Target: phosphoribosyl-ATP pyrophosphatase

Target sequence: MESDSLEPTSEQSVGTVLGQLEDIISSRKTSDVDQSYTSKLFAGGVAKIGSKVTEEAEELVEAAANESDERVVSEAADLLYHVIVLLAHRDLTLDQVETTLAGRFGVSGLKEKASRK

Starting nanobody binder, numbered sequentially along the chain: QVQLQESGGGLVQAGDSLRLSCAASGRDFWEYDIGWFRQAPGKEREFVAGIDRFVGGTHYADFVKGRFTISRDNVKNTVYLQMNSLKPEDTAVYYCAALSKTLSLSRPENYDYWGQGTQVTVSS

Here is the predicted structure of the unmutated complex.
Amino acid sequence: MESDSLEPTSEQSVGTVLGQLEDIISSRKTSDVDQSYTSKLFAGGVAKIGSKVTEEAEELVEAAANESDERVVSEAADLLYHVIVLLAHRDLTLDQVETTLAGRFGVSGLKEKASRK
Amino acid sequence: QVQLQESGGGLVQAGDSLRLSCAASGRDFWEYDIGWFRQAPGKEREFVAGIDRFVGGTHYADFVKGRFTISRDNVKNTVYLQMNSLKPEDTAVYYCAALSKTLSLSRPENYDYWGQGTQVTVSS
């Protein structure tokens, strides 16, 4: 059975689906013709994307305080989606975010094989 | 603010196929997840299929997986439900609905706007 959707691998590595999502988001940056939610966000620029990031962050905090675990996870996914769109708008990638975080840990070993010098 | 109109229903025989359409008018169709529900006589409205606005991810009720396919055309502001291998048990009024918040696609109470429905009748 073939699948071209956001399916995790059989190992279900953390980050694999976010990478797949990033690829989809990036493909929509250059196409007005699909009229998708993502392409409309890019057309609206930082103002539109940023308002969604702020909105989803507020909804995540509210969900964490007052709602179910399922809602918290759903709002976190929505926030991450919009953060990836914002990064892509500026031609930035999740790999650059990870590299920055890895530097803060002081543990190049965790990223050594992925980030070869 | 979005208005929905279903079409494509009708009378068919068991084993036949139908394609339902949900045409949206109004603004910002791209901001909604779309769900299909059905209601048979004497029963509660039940989830059939849904498609999200973010990546076009699809969700199906267990009873229709493999037979029905939902798809979305944002250029035409239309969502389709391809129904194959229809059974008499699929006889119902089929509704499309639009969901603006990030909530479960399977719960009818989460949806903001509803179409008027289209009748599907499957004879044995």
């Amino acid at each position: 059975m073939e699948s071209d959707s956001l399916e995790p691998t059989s190992e279900q590595s953390v980050g694999t689906v976010l990478g797949q999502l990033e690829d989809i988001i990036s493909s929509r940056k250059t196409s007005d013709v699909d009229q998708s939610y993502t392409s409309k966000l890019f057309a609206g620029g930082v103002a539109k994307i940023g308002s969604k990031v702020t909105e989803e962050a507020e909804e995540l905090v509210e969900a964490a305080a007052n709602e179910s675990d399922e809602r918290v996870v759903s709002e976190a996914a929505d926030l991450l989606y919009h953060v990836i769109v914002l990064l892509a708008h500026r031609d930035l990638t999740l790999d650059q975010v990870e590299t920055t975080l890895a530097g803060r840990f002081g543990v190049s070993g965790l990223k050594e094989k992925a980030s070869r010098k | 603010q979005v208005q929905l109109q279903e079409s494509g229903g009708g009378l068919v025989q068991a084993g036949d196929s139908l394609r339902l359409s949900c045409a949206a008018s109004g603004r910002d169709f791209w901001e909604y997840d779309i769900g299909w529900f059905r209601q048979a006589p004497g029963k509660e409205r039940e989830f059939v299929a849904g498609i999200d606005r973010f990546v076009g991810g699809t969700h199906y009720a267990d009873f229709v997986k493999g037979r029905f396919t939902i798809s979305r055309d944002n250029v035409k502001n239309t969502v389709y439900l391809q129904m194959n291998s229809l059974k008499p048990e699929d006889t119902a009024v089929y509704y499309c609905a639009a969901l603006s918040k990030t909530l479960s696609l399977s719960r009818p109470e989460n949806y903001d706007y509803w179409g008027q429905g289209t009748q599907v009748t499957v004879s044995s």

All structures here are computer models, and every effect on binding is predicted from them rather than measured.

## Variant 1: Leu103 to Phe

What happens when Leu103, in the binder's CDR3 loop, changes to Phe?

Prediction: The modelled interface is essentially unchanged. Leucine rests against target Arg71, and the larger aromatic ring keeps the same partner. The backbone of binder Thr102 gains a hydrogen bond to target Ser74, without a clear benefit. The starting design remains the parent sequence, on which the next change is made.

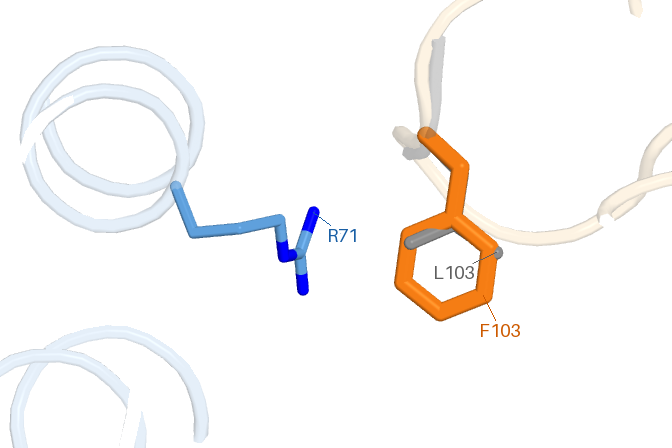
Leu103 to Phe beside target Arg71, with the old side chain in gray, the new one in orange and the target in blue. Here and below, any dashes link polar atoms that lie close in one sampled model; only those that persist from model to model count as bonds in the text.

## Variant 2: Asn110 to Met

How does the binder respond to changing Asn110 to Met in CDR3?

Prediction: The modelled interface improves, and Met110 enters the parent sequence. Neither side chain touches the target consistently, so the effect is presumably indirect. In the binder's CDR2, Phe54 gains contact with target His82, and the Val55 backbone forms a hydrogen bond to target Arg28. Binder Thr102 switches its backbone hydrogen bond from target Arg71 to Ser74. The contacts do not show how methionine brings this about.

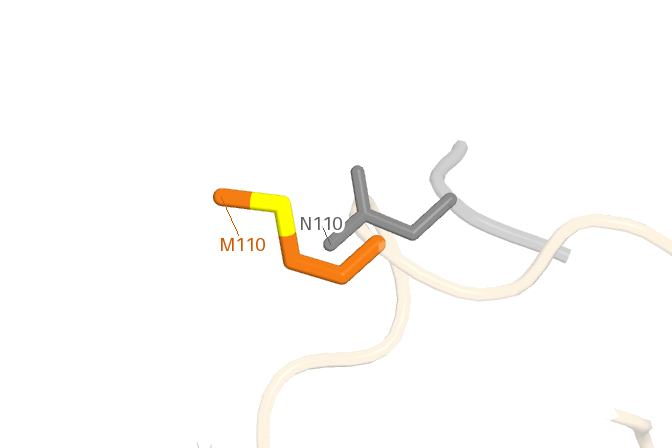
Asn110 to Met, with no target residue near enough to be drawn.

## Variant 3: Phe54 to Lys

What follows from changing binder Phe54 to Lys, exchanging a CDR2 ring for a positive charge?

Prediction: The modelled interface deteriorates. Phenylalanine lies among target Tyr37, Asp78, Tyr81 and His82. Lysine still touches the three ring-bearing residues, keeps the backbone hydrogen bonds to target Arg28 and Thr38, and forms a salt bridge with Asp78. Binder Glu31, however, loses contact with target Tyr37. A flexible, charged chain probably fills this aromatic pocket less well than a flat ring, even with a charge partner available. Phe54 stays.

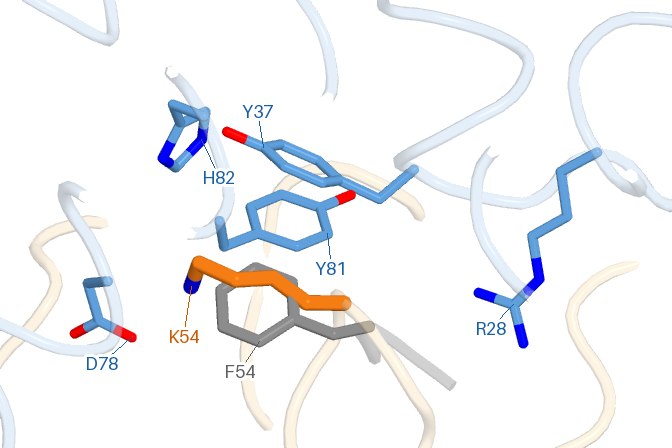
Phe54 to Lys among target Arg28, Tyr37, Asp78, Tyr81 and His82.

## Variant 4: Val55 to Leu

What does lengthening binder Val55 to Leu do in CDR2?

Prediction: This change makes the modelled interface deteriorate. Valine touches target Ile24 while its backbone bonds to target Arg28. Leucine reaches target Leu21 as well as Ile24, but that hydrogen bond disappears, as does the one from the binder's Phe54 backbone to target Thr38. A new bond from binder Asn74 to the backbone of target Gln35 does not compensate. The longer side chain may nudge the loop out of position, and the parent sequence keeps valine.

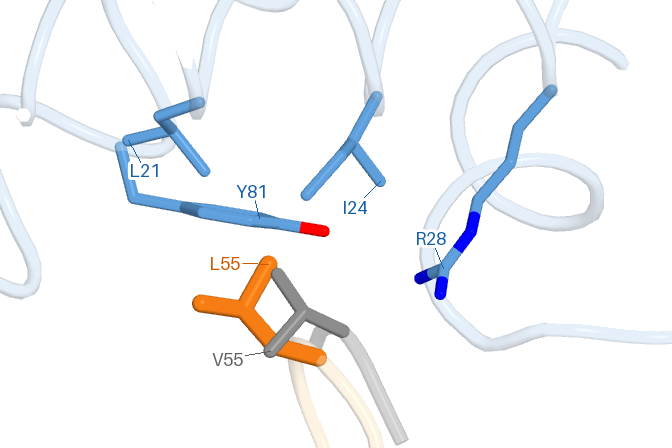
Val55 to Leu with target Leu21, Ile24, Arg28 and Tyr81.

## Variant 5: Val55 to Glu

What if the binder change is instead Val55 to Glu?

Prediction: The modelled interface deteriorates sharply, so Val55 is retained. The variant cannot be placed reliably on the target, leaving no new contacts to interpret. Valine's contact with target Ile24 suggests a reason: a carboxylate is costly to strip of water and set against a hydrocarbon surface, even with target Arg28 nearby.

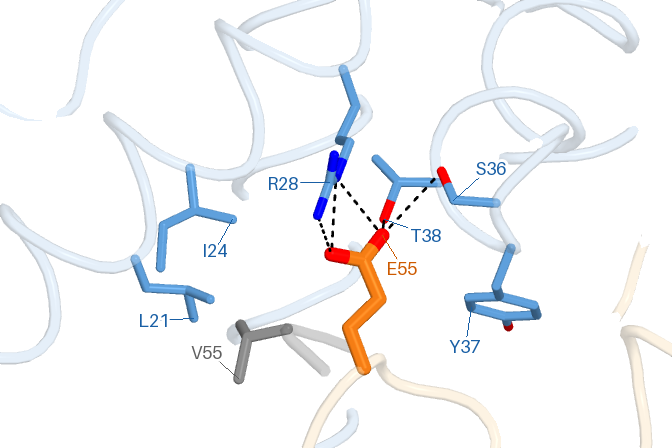
Val55 to Glu with target Leu21, Ile24, Arg28, Ser36, Tyr37 and Thr38.

## Variant 6: Gly56 to Asp

How does changing Gly56 to Asp, the next position in the binder's CDR2, affect the complex?

Prediction: The modelled interface improves. Glycine only grazes target Arg28, whereas aspartate forms a salt bridge with it. Binder Asn74 trades its packing against target Gln35 for a hydrogen bond to that residue's backbone. Binder Arg53 loses its packing against target Tyr37, and binder Thr102 its hydrogen bond to target Asp78. The new charge pair appears to outweigh these losses, and Asp56 joins Met110 in the parent sequence.

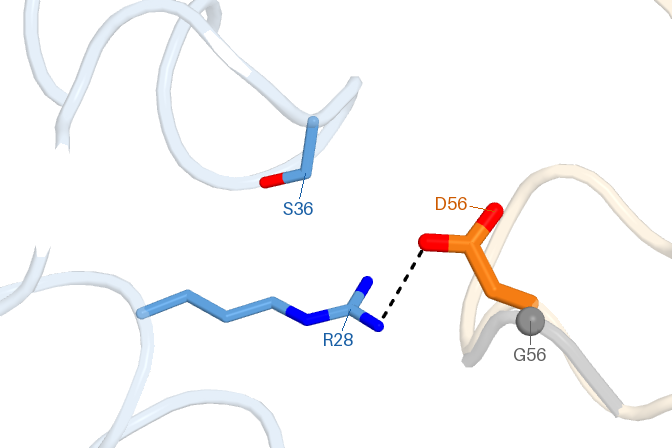
Gly56 to Asp near target Arg28 and Ser36.

## Variant 7: Leu103 to Phe

With Met110 and Asp56 in the binder, what is the effect of Leu103 to Phe?

Prediction: This time the modelled interface improves, and Phe103 is carried forward. Both leucine and phenylalanine now lie against target Glu70 and Arg71. The difference appears at binder Thr102, which regains its backbone hydrogen bond to target Arg71, along with a hydrogen bond and close contact with target Asp78. The ring may help seat its neighbour. Since the same change is neutral in variant 1, its value seems to depend on the rest of the sequence.

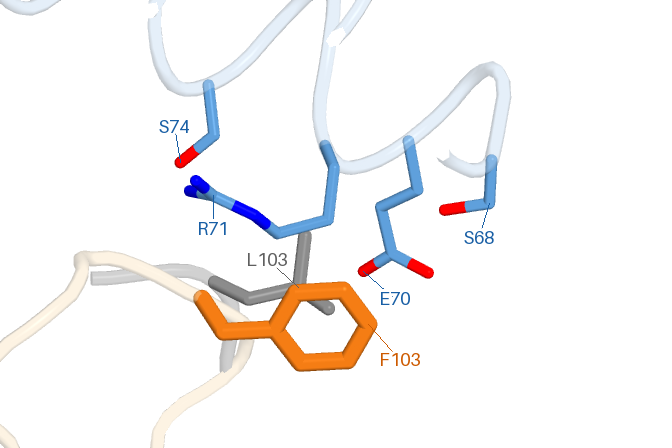
Leu103 to Phe alongside target Ser68, Glu70, Arg71 and Ser74.

## Variant 8: Phe54 to Ile

What comes of changing binder Phe54 to Ile, a branched hydrophobic residue?

Prediction: The modelled interface deteriorates greatly. Isoleucine keeps the backbone bond to target Arg28 and contact with Tyr81, but gives up target Tyr37, Asp78 and His82. Binder Arg53 picks up Tyr37 and a salt bridge to Asp78, while binder Val55 and Thr102 lose their backbone bonds to target Arg28 and Arg71, respectively. Hydrophobicity alone seems insufficient without the ring's shape and reach. The parent sequence keeps Phe54.

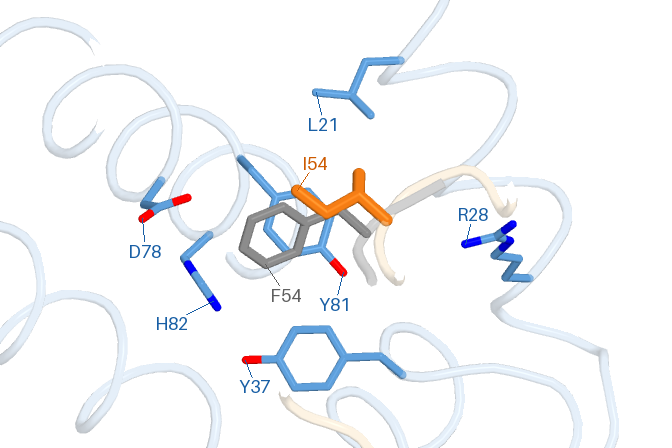
Phe54 to Ile amid target Leu21, Arg28, Tyr37, Asp78, Tyr81 and His82.

## Variant 9: Phe103 to Tyr

What does adding a hydroxyl do when binder Phe103 changes to Tyr?

Prediction: The modelled interface holds steady. Tyrosine preserves the ring's contacts with target Glu70 and Arg71 and adds a hydrogen bond to Glu70. That bond may simply replace ones that both groups would make with water. Phe103 remains in place.

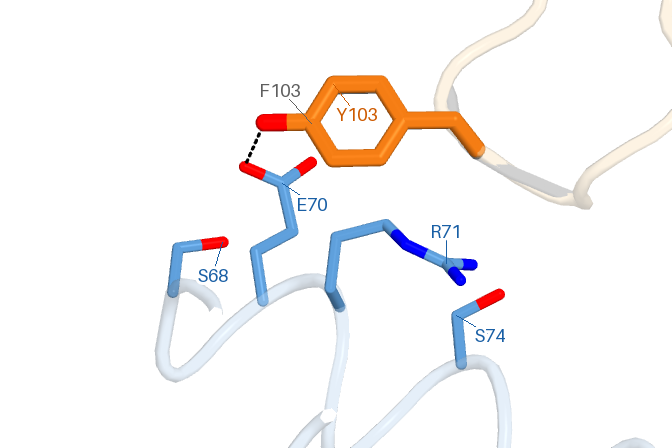
Phe103 to Tyr beside target Ser68, Glu70, Arg71 and Ser74.

## Variant 10: Asp56 to His

How does the binder fare when Asp56 changes to His?

Prediction: Its modelled interface deteriorates, and Asp56 is kept. The salt bridge to target Arg28 gives way to a glancing contact, as might be expected of a mostly uncharged side chain. Binder framework residues Asn74 and Val75 gain contact with target Gln35, apparently too little to replace the charge pair.

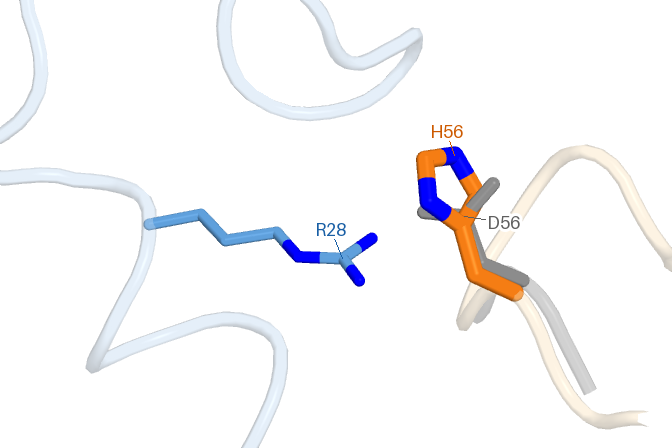
Asp56 to His next to target Arg28.

## Variant 11: Asp56 to Tyr

And what is the result of Asp56 to Tyr at the same binder position?

Prediction: The modelled interface deteriorates severely. Tyrosine leans against target Ser36 instead of pairing with Arg28. Binder Asn74 and Val75 again meet target Gln35, but Val75 leaves target Asp34, and binder Lys101 leaves target Arg71. Accommodating a bulky ring probably adds to the cost of losing the charge. Aspartate stays in the parent sequence.

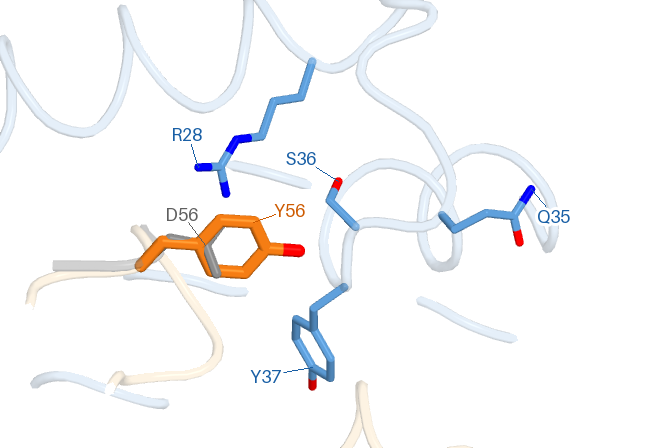
Asp56 to Tyr with target Arg28, Gln35, Ser36 and Tyr37.

## Variant 12: Val55 to Trp

What happens when binder Val55 changes to Trp?

Prediction: A large deterioration of the modelled interface follows, and the change is dropped. Tryptophan keeps the backbone bond to target Arg28 but touches target Leu21 and Tyr81 in place of Ile24. Although binder Arg53 gains contact with target Tyr37, binder Asp56 loses its salt bridge and binder Val75 parts from target Asp34. As with leucine, extra bulk here seems to disturb neighbouring polar interactions.

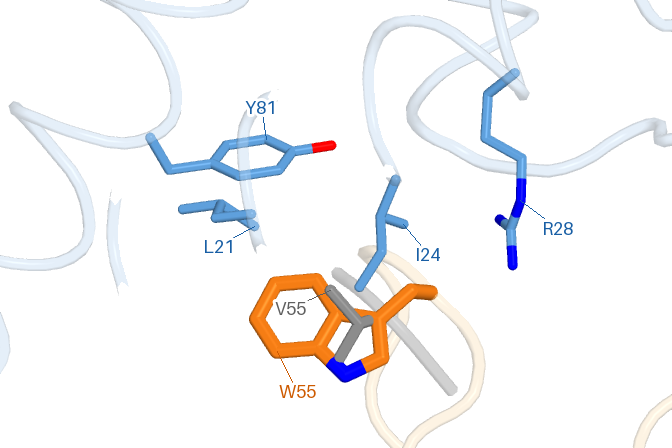
Val55 to Trp among target Leu21, Ile24, Arg28 and Tyr81.

## Variant 13: Arg53 to Lys

What is the effect of Arg53 to Lys in the binder's CDR2?

Prediction: The modelled interface is about as good as before, so Arg53 stays. Arginine only brushes target Tyr37, while lysine settles against it. Binder Lys101 gains a salt bridge to target Glu75, and binder Phe103 reaches target Ser74. In exchange, binder Thr102 loses its hydrogen bonds to target Arg71 and Asp78, and binder Val75 loses target Asp34. These gains and losses plausibly cancel.

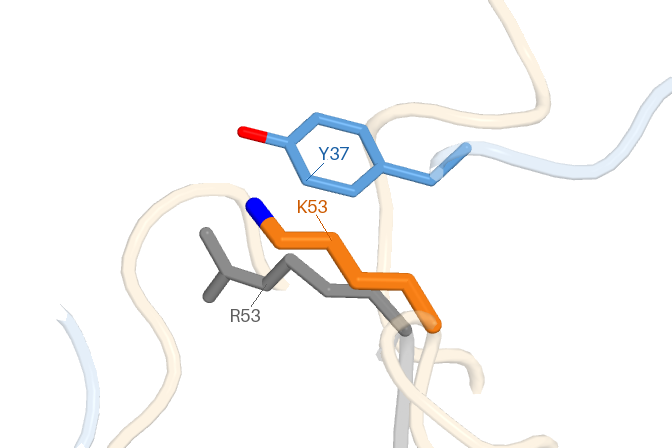
Arg53 to Lys beside target Tyr37.

## Variant 14: Phe54 to Trp

How does the complex respond to changing binder Phe54 to Trp, another aromatic residue?

Prediction: The modelled interface deteriorates markedly. Tryptophan keeps target Tyr37, Asp78 and Tyr81 but exchanges His82 for Ala77, and its backbone bonds to target Thr38 instead of Arg28. The binder shifts on the target, gaining contacts through its Arg53 and Asn74 while its Lys101 and Thr102 lose their hold on target Arg71. The double ring is probably too large for the original fit. Phe54 is retained.

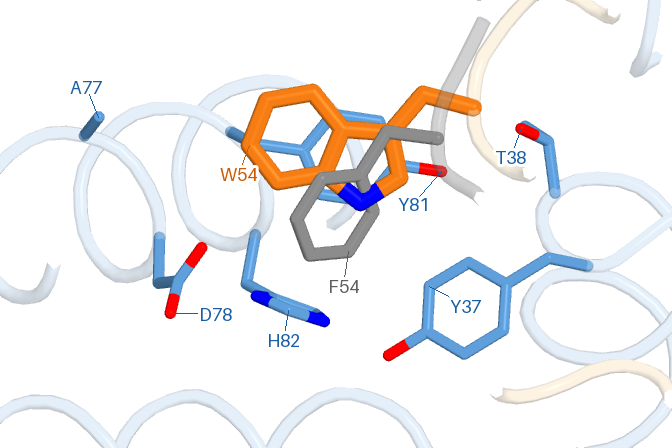
Phe54 to Trp with target Tyr37, Thr38, Ala77, Asp78, Tyr81 and His82.

## Variant 15: Ser104 to Thr

What does changing Ser104 to Thr do in the binder's CDR3?

Prediction: The modelled interface neither improves nor deteriorates appreciably. Serine scarcely reaches target Glu70, and threonine has no lasting target partner, suggesting that this position contributes little. Contacts from binder Glu31 to target Tyr37 and from binder Val75 to target Asp34 disappear without evident cost. The parent sequence keeps Ser104.

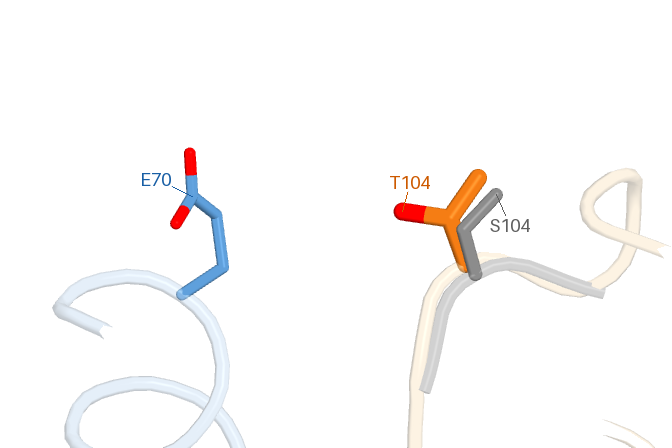
Ser104 to Thr near target Glu70.

## What the predictions favor

The best design is variant 7, which combines Gly56 to Asp, Leu103 to Phe and Asn110 to Met. Its modelled interface is greatly improved over the start and is predicted with moderate confidence.

Final binder sequence: QVQLQESGGGLVQAGDSLRLSCAASGRDFWEYDIGWFRQAPGKEREFVAGIDRFVDGTHYADFVKGRFTISRDNVKNTVYLQMNSLKPEDTAVYYCAALSKTFSLSRPEMYDYWGQGTQVTVSS

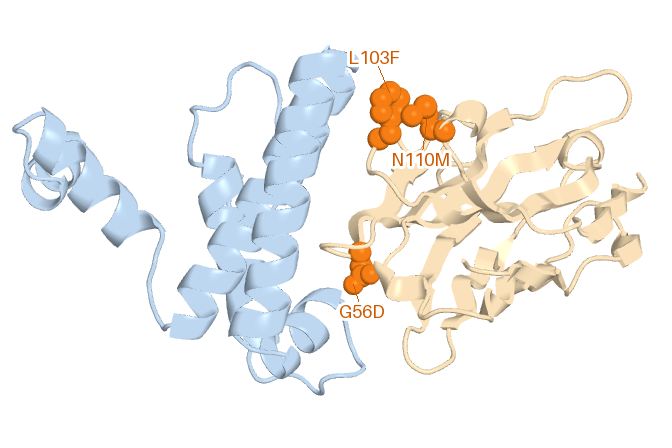
The whole final complex, with the target in pale blue, the binder in pale orange and the side chains that differ from the start as orange spheres.

The predictions favor a closely fitted CDR2. Binder position 54 does best with phenylalanine against target Tyr37, Asp78, Tyr81 and His82. Position 55 suits a compact hydrophobic valine against target Ile24, and position 56 a negatively charged aspartate. Target Arg28 ties these together, bonding to the backbones of the first two and the side chain of the third.

In CDR3, the models favor an aromatic residue at 103, either Phe or Tyr, against target Glu70 and Arg71, though its advantage appears only with Asp56 and Met110 present. Met110 seems to help indirectly. Binder Thr102 bonds to target Arg71 and Asp78, binder Arg107 pairs with target Glu70, and Trp30 in CDR1 rests on target Tyr37 and Lys40, but no variant tests these three positions.

The changes to avoid, by these predictions, are replacing or enlarging the ring at binder position 54, adding bulk or negative charge at 55, and removing the negative charge at 56. An added salt bridge or hydrogen bond does not by itself ensure better predicted binding, and should be weighed against the packing and backbone bonds around it.